# Designing a minibinder against ester cyclase

Ester cyclase target: MSTANNKRLMKRFVEFINTSSEVLSKELIATEAKFFVPGQKEPLEGPTGYLNIINMMRSGFSDIQWELEDMVAEDNQIAARFTMRGTHDGLFFNVPATFRTIEVKAVNFYKFYNDQIIEEFGQPDLLNLLQQIGALPSMN

Starting minibinder: SSSEEQRARRLAAHRESIERRMAQMDPSDPENAKLIRLMRAMLKQSGPEAVEPVLQAVLNYEEYRARKAQ

Structure prediction before any mutation:
């Protein structure tokens, strides 16, 4: 499995997360895939698990979009850097909608097997997000 | 020369801080070795500001793996 092929799969994955396509989720995500969410000790699983992550973000930012900035590849893994953009139009982490826009970075690591994602972990810059919507003070 | 030199020193210090924190990972574990190489490639390609937010997630992931290996 080539790193070039895995980079092509990442571009299709961006289409999936920006559309919440169930068809793409089942194509690109292994049934047994594990997704590590900050603050949880056990991973979410499979296409349904990833869709739950996306839906949690859309509950606060219904227009959220992920832009893939760049990638680095090693063996069967990719580290991908994203910018997330959206409007805070719903309840998020107990903060009512402020209608402020966000522009927040995230980096995630993806492991591939048999042309599917089998694992993801990463970190959105949650502190910056909360600062941008006014829930936390800016830190210099 | 002040502001560009200051920025260069902060970037170098930031890169060094990231390397020091990555050293907490056992490099003899093949998965950690891959993660370290990925982090270094991202550091070279995108700089320390791109790597900083994910470093804690990498360390948390390693901790999870160590816990499950028990």
């Amino acid at each position: 499995m080539s790193t070039a092929n895995n980079k092509r799969l990442m571009k299709r994955f961006v289409e999936f997360i920006n559309t919440s396509s169930e068809v793409l989720s089942k194509e690109l995500i292994a049934t047994e895939a594990k997704f590590f969410v900050p603050g949880q000790k056990e991973p979410l699983e499979g296409p349904t698990g990833y869709l739950n992550i996306i839906n949690m973000m859309r509950s606060g930012f219904s227009d959220i979009q992920w832009e893939l900035e760049d990638m680095v590849a090693e063996d069967n893994q990719i580290a991908a850097r994203f910018t997330m953009r959206g409007t805070h139009d719903g309840l998020f982490f107990n903060v009512p909608a402020t209608f402020r826009t966000i522009e927040v970075k995230a980096v995630n690591f993806y492991k591939f097997y048999n042309d599917q994602i089998i694992e993801e972990f990463g970190q959105p810059d949650l502190l910056n997000l909360l600062q941008q919507i006014g829930a936390l003070p800016s830190m210099n | 020369s002040s502001s560009e030199e200051q920025r260069a020193r902060r970037l170098a210090a930031h890169r060094e801080s990231i390397e020091r924190r990555m050293a907490q990972m056992d490099p003899s574990d093949p998965e950690n070795a891959k993660l370290i190489r990925l982090m270094r490639a991202m550091l070279k390609q995108s700089g320390p500001e791109a790597v900083e937010p994910v470093l804690q997630a990498v360390l948390n992931y390693e901790e999870y793996r160590a816990r499950k290996a028990q």

All structures here are model-generated, and the binding effects are predicted from them rather than measured.

## Helices 2 and 3 against the target's strands

The first candidate changes the binder's lysine 34 to isoleucine and methionine 42 to leucine, both in helix 2. Predicted binding is greatly improved. The start has no reliable placement, whereas Ile34 now rests on the target's Asp75 and Gln77, and Leu42 on its Arg81. Nonpolar side chains can cover the carbon stems of such polar residues, though neither edit can be credited alone. This candidate becomes the template, the basis for further edits.

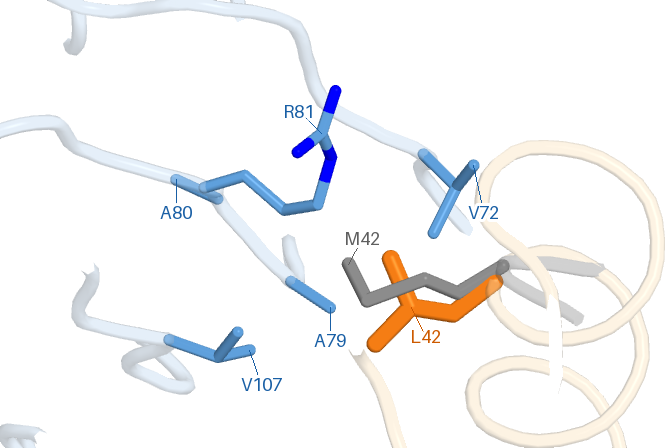
Methionine 42 to leucine, with the old side chain gray, the new one orange, and target residues including Val72 and Arg81 blue. Only one of the repeated predictions is pictured each time, with dashes for its possible hydrogen bonds; the discussion ignores those that don't recur across predictions.

Next come leucine 38 to isoleucine and, in helix 3, valine 54 to leucine and tyrosine 64 to phenylalanine. Predicted affinity falls sharply, and no dependable pose remains. In the template, Leu38 nestles among target residues including Val72, Ala73 and Phe109, while Val54 meets the target's Val107 and Phe109, and Tyr64 its Phe36. Even conservative swaps may disturb that fit.

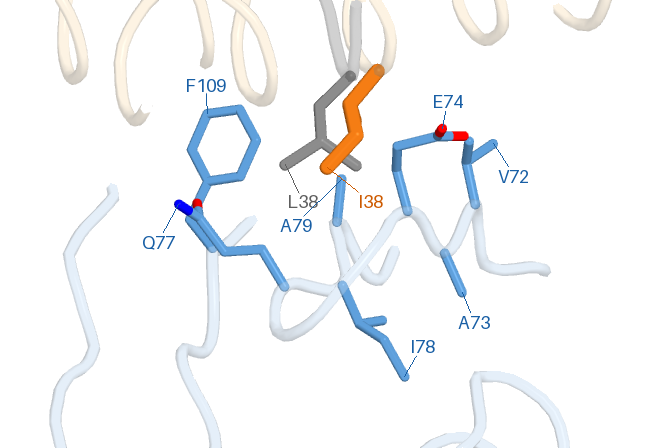
Leucine 38 to isoleucine, by the target's Val72, Ala73 and Phe109.

With isoleucine 34 to methionine, leucine 35 to methionine and tyrosine 61 to leucine, the modelled interface deteriorates severely. Its placement becomes uncertain. The template's Leu35 and Tyr61 both touch the target's Phe121, and Tyr61 hydrogen-bonds to its Glu119, which a leucine side chain cannot do.

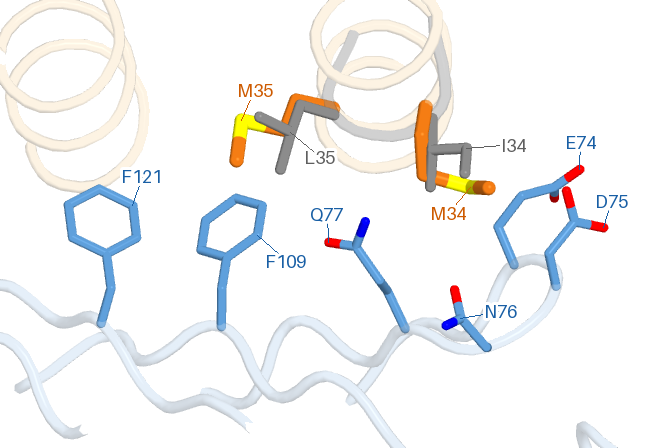
Isoleucine 34 and leucine 35 to methionine, near the target's Gln77 and Phe121.

Pairing leucine 38 to isoleucine with asparagine 60 to histidine reduces predicted binding. Ile38 keeps the target's Val72 and Phe109 but loses its Ala73 and Ile78. Binder position 60 makes no lasting contact either way, so isoleucine's branching nearer the backbone is the likelier cause.

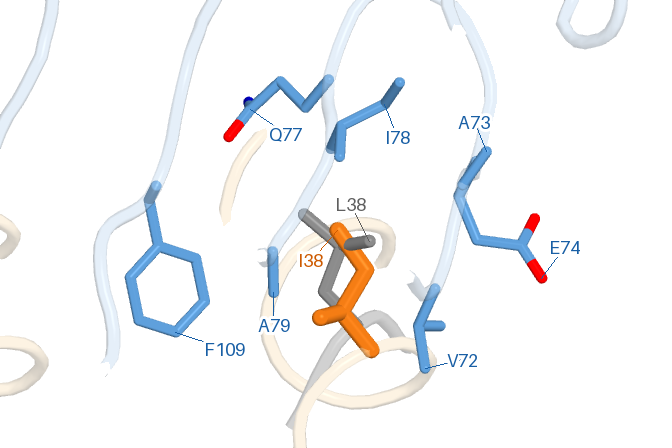
Leucine 38 to isoleucine, beside the target's Ala73 and Ile78.

## The charged edges of the site

Isoleucine 34 to glutamate and glutamine 45 to arginine bring a steep fall in predicted affinity. The binder finds no settled position. Glu34 would put negative charge by the target's Asp75, and the second edit removes a glutamine hydrogen-bonded to its Asp70.

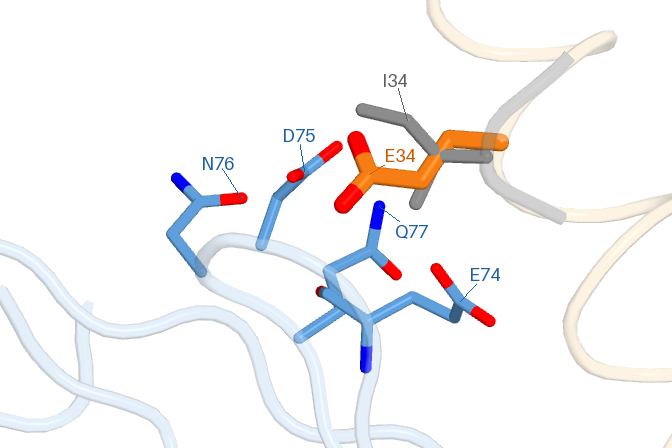
Isoleucine 34 to glutamate, near the target's Glu74 and Asp75.

The next candidate combines isoleucine 34 to asparagine, leucine 42 to tryptophan and alanine 57 to asparagine. Predicted binding is much reduced, with no trustworthy pose. Asn34 offers less nonpolar surface, and tryptophan may be too bulky beside the target's Arg81. The template's Ala57, in helix 3, only grazes the target.

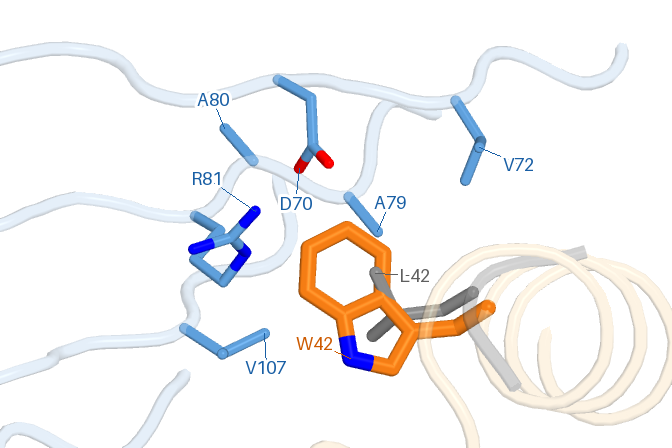
Leucine 42 to tryptophan, by the target's Val72, Ala79 and Arg81.

After glutamate 31 to phenylalanine and valine 58 to isoleucine, the modelled interface deteriorates badly. The binder cannot be placed reliably. Removing Glu31 ends a possible repulsion from the target's Glu119, but also a salt bridge to its Lys111. The larger Ile58 might crowd the target's Phe109 and Phe121, where valine sat.

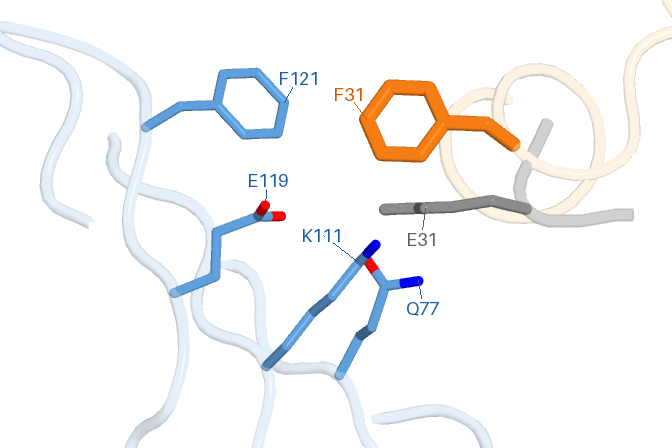
Glutamate 31 to phenylalanine, near the target's Lys111 and Glu119.

Predicted affinity also responds to arginine 37 to glutamate, alanine 41 to proline and leucine 42 to serine: it falls steeply, leaving the pose unresolved. The template's Arg37 forms salt bridges to the target's Glu74 and Asp75, which glutamate should repel. Proline may also kink helix 2 over the target's Val72, and serine has little surface to pack.

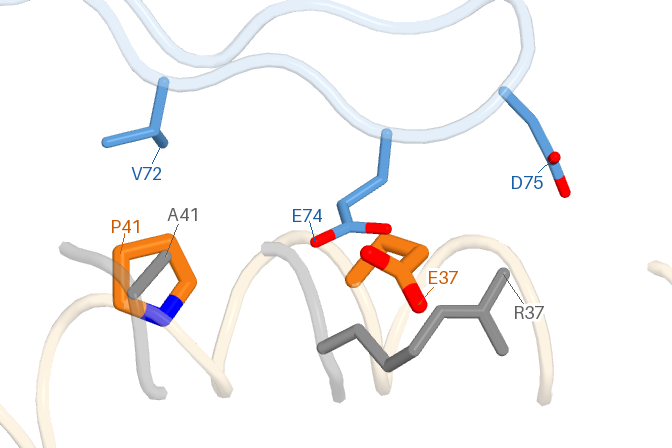
Arginine 37 to glutamate and alanine 41 to proline, laid onto the earlier pose by the target's Val72, Glu74 and Asp75.

Glutamine 45 to arginine returns with tyrosine 61 to lysine, and predicted binding is greatly reduced. No credible pose emerges. Both new charges could in principle pair with the target's Asp70 and Glu119, but lysine cannot reproduce the ring's packing against its Phe36 and Phe121.

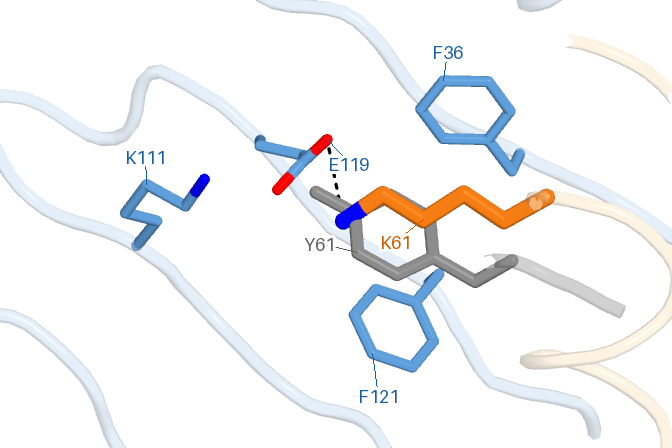
Tyrosine 61 to lysine, among the target's Phe36, Glu119 and Phe121.

For glutamate 31 to histidine with arginine 67 to tyrosine, predicted affinity falls a long way. Placement is again uncertain. The template's Arg67, near the end of helix 3, only brushes the target's Lys41, so losing the salt bridge to its Lys111 seems the likelier cause.

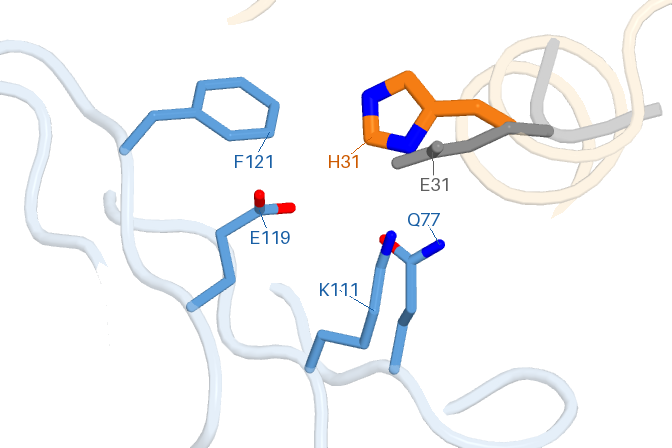
Glutamate 31 to histidine, laid onto the earlier pose near the target's Lys111 and Glu119.

Changing isoleucine 34 to arginine and leucine 38 to glutamine makes the modelled interface deteriorate drastically. The binder has no convincing pose. Arginine might suit the target's acidic Asp75, but Gln38 would bury a polar amide by its Val72 and Phe109.

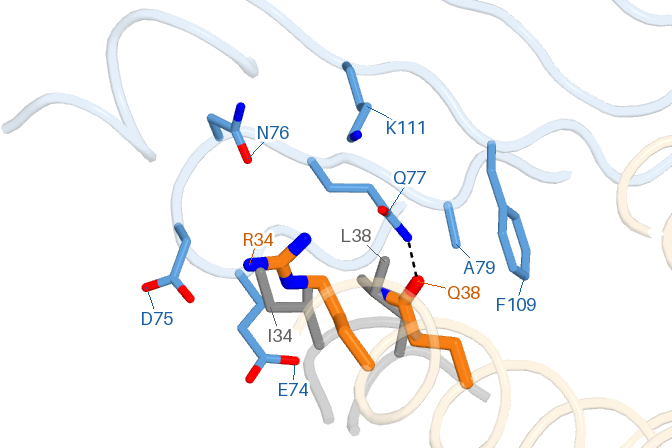
Isoleucine 34 to arginine and leucine 38 to glutamine, near the target's Asp75 and Phe109.

## Around the target's Glu74 and Phe121

With alanine 41 to lysine and alanine 57 to glutamine, predicted affinity rises. Lys41 keeps alanine's contact with the target's Val72, adding a hydrogen bond to its Ala73 backbone and a salt bridge to its Glu74. Gln57 reaches the target's Pro38, Gly122 and Gln123. These gains apparently outweigh the lost hydrogen bond from binder Gln45 to target Asp70. Both edits enter the template.

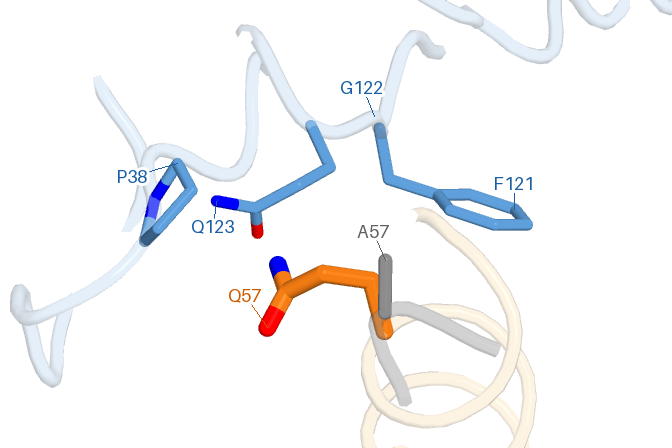
Alanine 57 to glutamine, near the target's Pro38, Gly122 and Gln123.

Leucine 35 to aspartate and arginine 37 to asparagine leave predicted binding much reduced. Where leucine pressed on the target's Phe121, Asp35 only skims it, bringing charge to an aromatic patch. Asn37 trades the salt bridge with the target's Glu74 for a hydrogen bond.

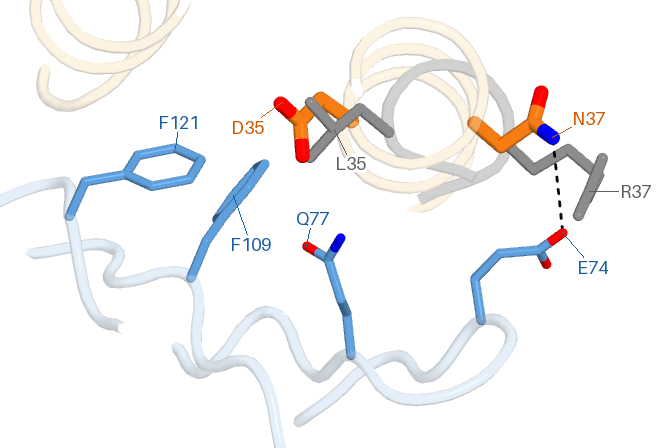
Leucine 35 to aspartate and arginine 37 to asparagine, by the target's Phe121 and Glu74.

Isoleucine 34 to methionine and leucine 35 to methionine recur, now with glutamine 57 to alanine. The modelled interface deteriorates markedly. Both methionines keep the old contacts, and Met35 adds the target's Phe109, so their packing does not explain it. Ala57 largely withdraws, and hydrogen bonds from binder Ser46 to target Arg81 and binder Tyr61 to target Lys111 disappear.

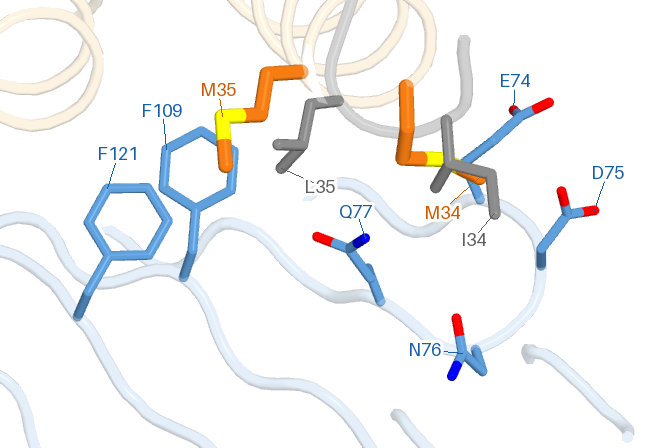
Isoleucine 34 and leucine 35 to methionine, beside the target's Gln77, Phe109 and Phe121.

Under leucine 35 to serine, glutamine 45 to leucine and alanine 50 to aspartate, predicted affinity falls heavily. The binder shifts, and none of the new side chains holds a contact. Leu35's packing on the target's Phe121 and Gln45's on its Val72 are gone; serine is probably too small and polar to replace leucine.

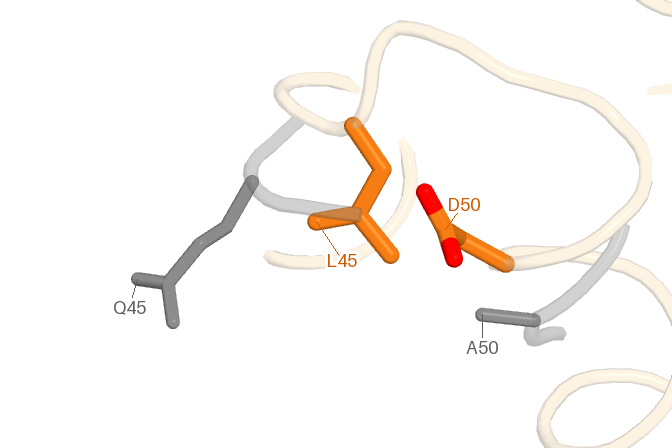
Glutamine 45 to leucine and alanine 50 to aspartate, with the old binder laid onto the new pose and no target residue close enough to draw.

## From the target's Asp70 to its Phe36 loop

The next candidate makes leucine 42 to methionine, alanine 50 to glycine and glutamine 57 to alanine. The modelled interface improves. In a shifted pose, Met42 extends leucine's contact with the target's Arg81 to its Asp70, Val72, Ala79 and Ala80. Ala57 settles on the target's Phe109, and Gln45 regains its hydrogen bond to the target's Asp70. Gly50, like the alanine, hardly touches the target, though it may help helix 3 reposition. The template takes all three edits.

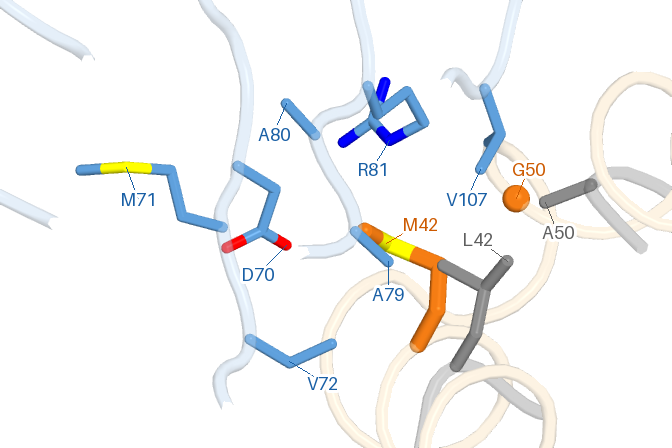
Leucine 42 to methionine and alanine 50 to glycine, near the target's Val72, Ala79 and Arg81.

Alanine 57 to glutamine with glutamate 62 to glutamine greatly reduces predicted binding. The binder moves again, and its residue 57 leaves the target's Phe109 for Gly122. Binder position 62 stays out of steady contact. Since Gln57 featured in an earlier gain, its value probably depends on the pose.

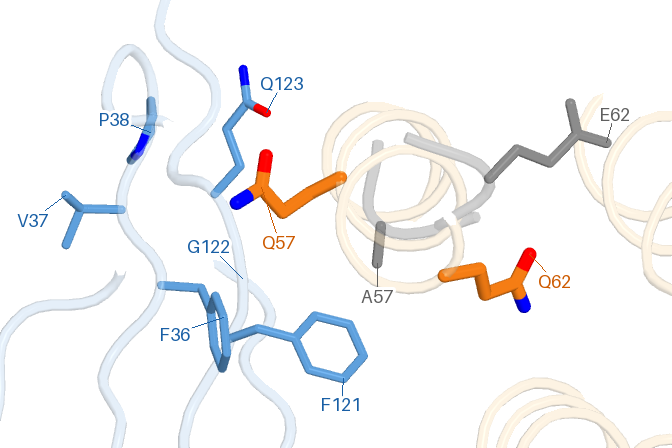
Alanine 57 and glutamate 62 to glutamine, with the old binder laid onto the new pose near the target's Phe121 and Gly122.

Following glutamine 45 to tryptophan and tyrosine 64 to glutamate, predicted affinity falls sharply. Trp45 loses glutamine's hydrogen bonds to the target's Asp70 and Met71 backbone. Glu64 still touches the target's Phe36 and Phe121 but loses the hydrogen bond to its Glu119, which it would tend to repel.

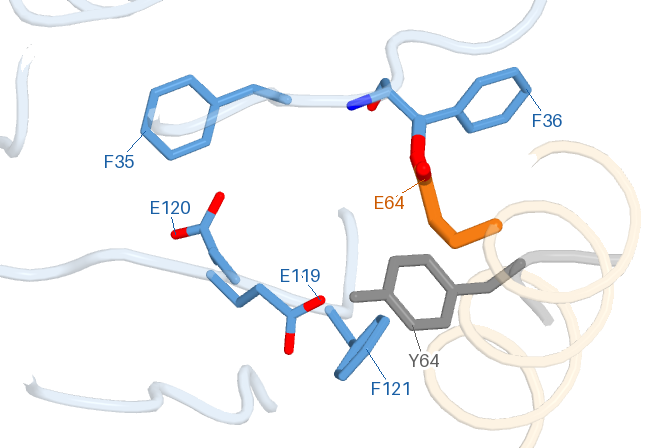
Tyrosine 64 to glutamate, by the target's Phe36, Glu119 and Phe121.

With arginine 37 to asparagine and leucine 38 to isoleucine, the modelled interface deteriorates. Asn37 again gives up the salt bridge to the target's Glu74, while Ile38 loses its Ala73 and Gln77. Binder Lys41 also drops its backbone hydrogen bond to that Ala73, suggesting a looser fit.

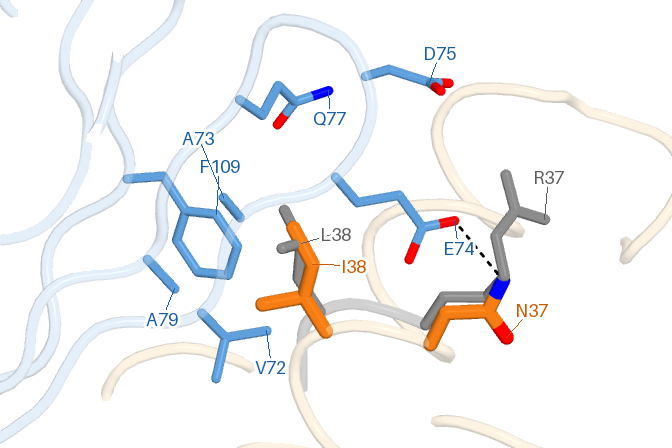
Arginine 37 to asparagine and leucine 38 to isoleucine, near the target's Ala73, Glu74 and Gln77.

## The whole interface

The best design is the last template, with a confident pose and far better predicted binding than the start. Binder positions 42 and 57 have reverted, leaving Ile34, Lys41 and Gly50 as the net edits.

Final minibinder: SSSEEQRARRLAAHRESIERRMAQMDPSDPENAILIRLMRKMLKQSGPEGVEPVLQAVLNYEEYRARKAQ

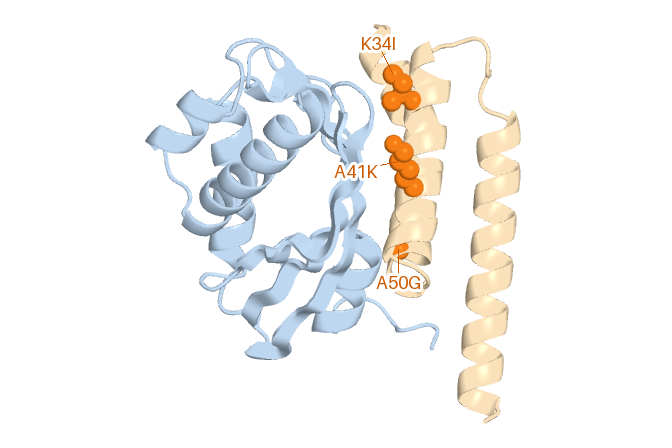
The final complex, with the target pale blue, the binder pale orange and side chains differing from the start as orange spheres.

The predictions favor a nonpolar face on helix 2: Leu38 and flexible Met42 over the target's Val72 and Ala79, Leu35 and Met39 on its Phe109, and Ile34 by its Gln77. Around this they favor complementary polar groups: Arg37 and Lys41 for the target's Glu74, Glu31 for its Lys111, and Gln45 and Ser46 for its Asp70.

On helix 3, the final pose suits a small Ala57 against the target's Phe109, with aromatic Tyr61 and Tyr64 on its Phe121 and Tyr64 hydrogen-bonding to its Glu119.

No edit was tested alone, so these preferences are inferences. The predictions argue against isoleucine at binder position 38, polar replacements at 34, 35 or 38, losing either tyrosine, and placing acidic side chains beside the target's Glu74 and Asp75.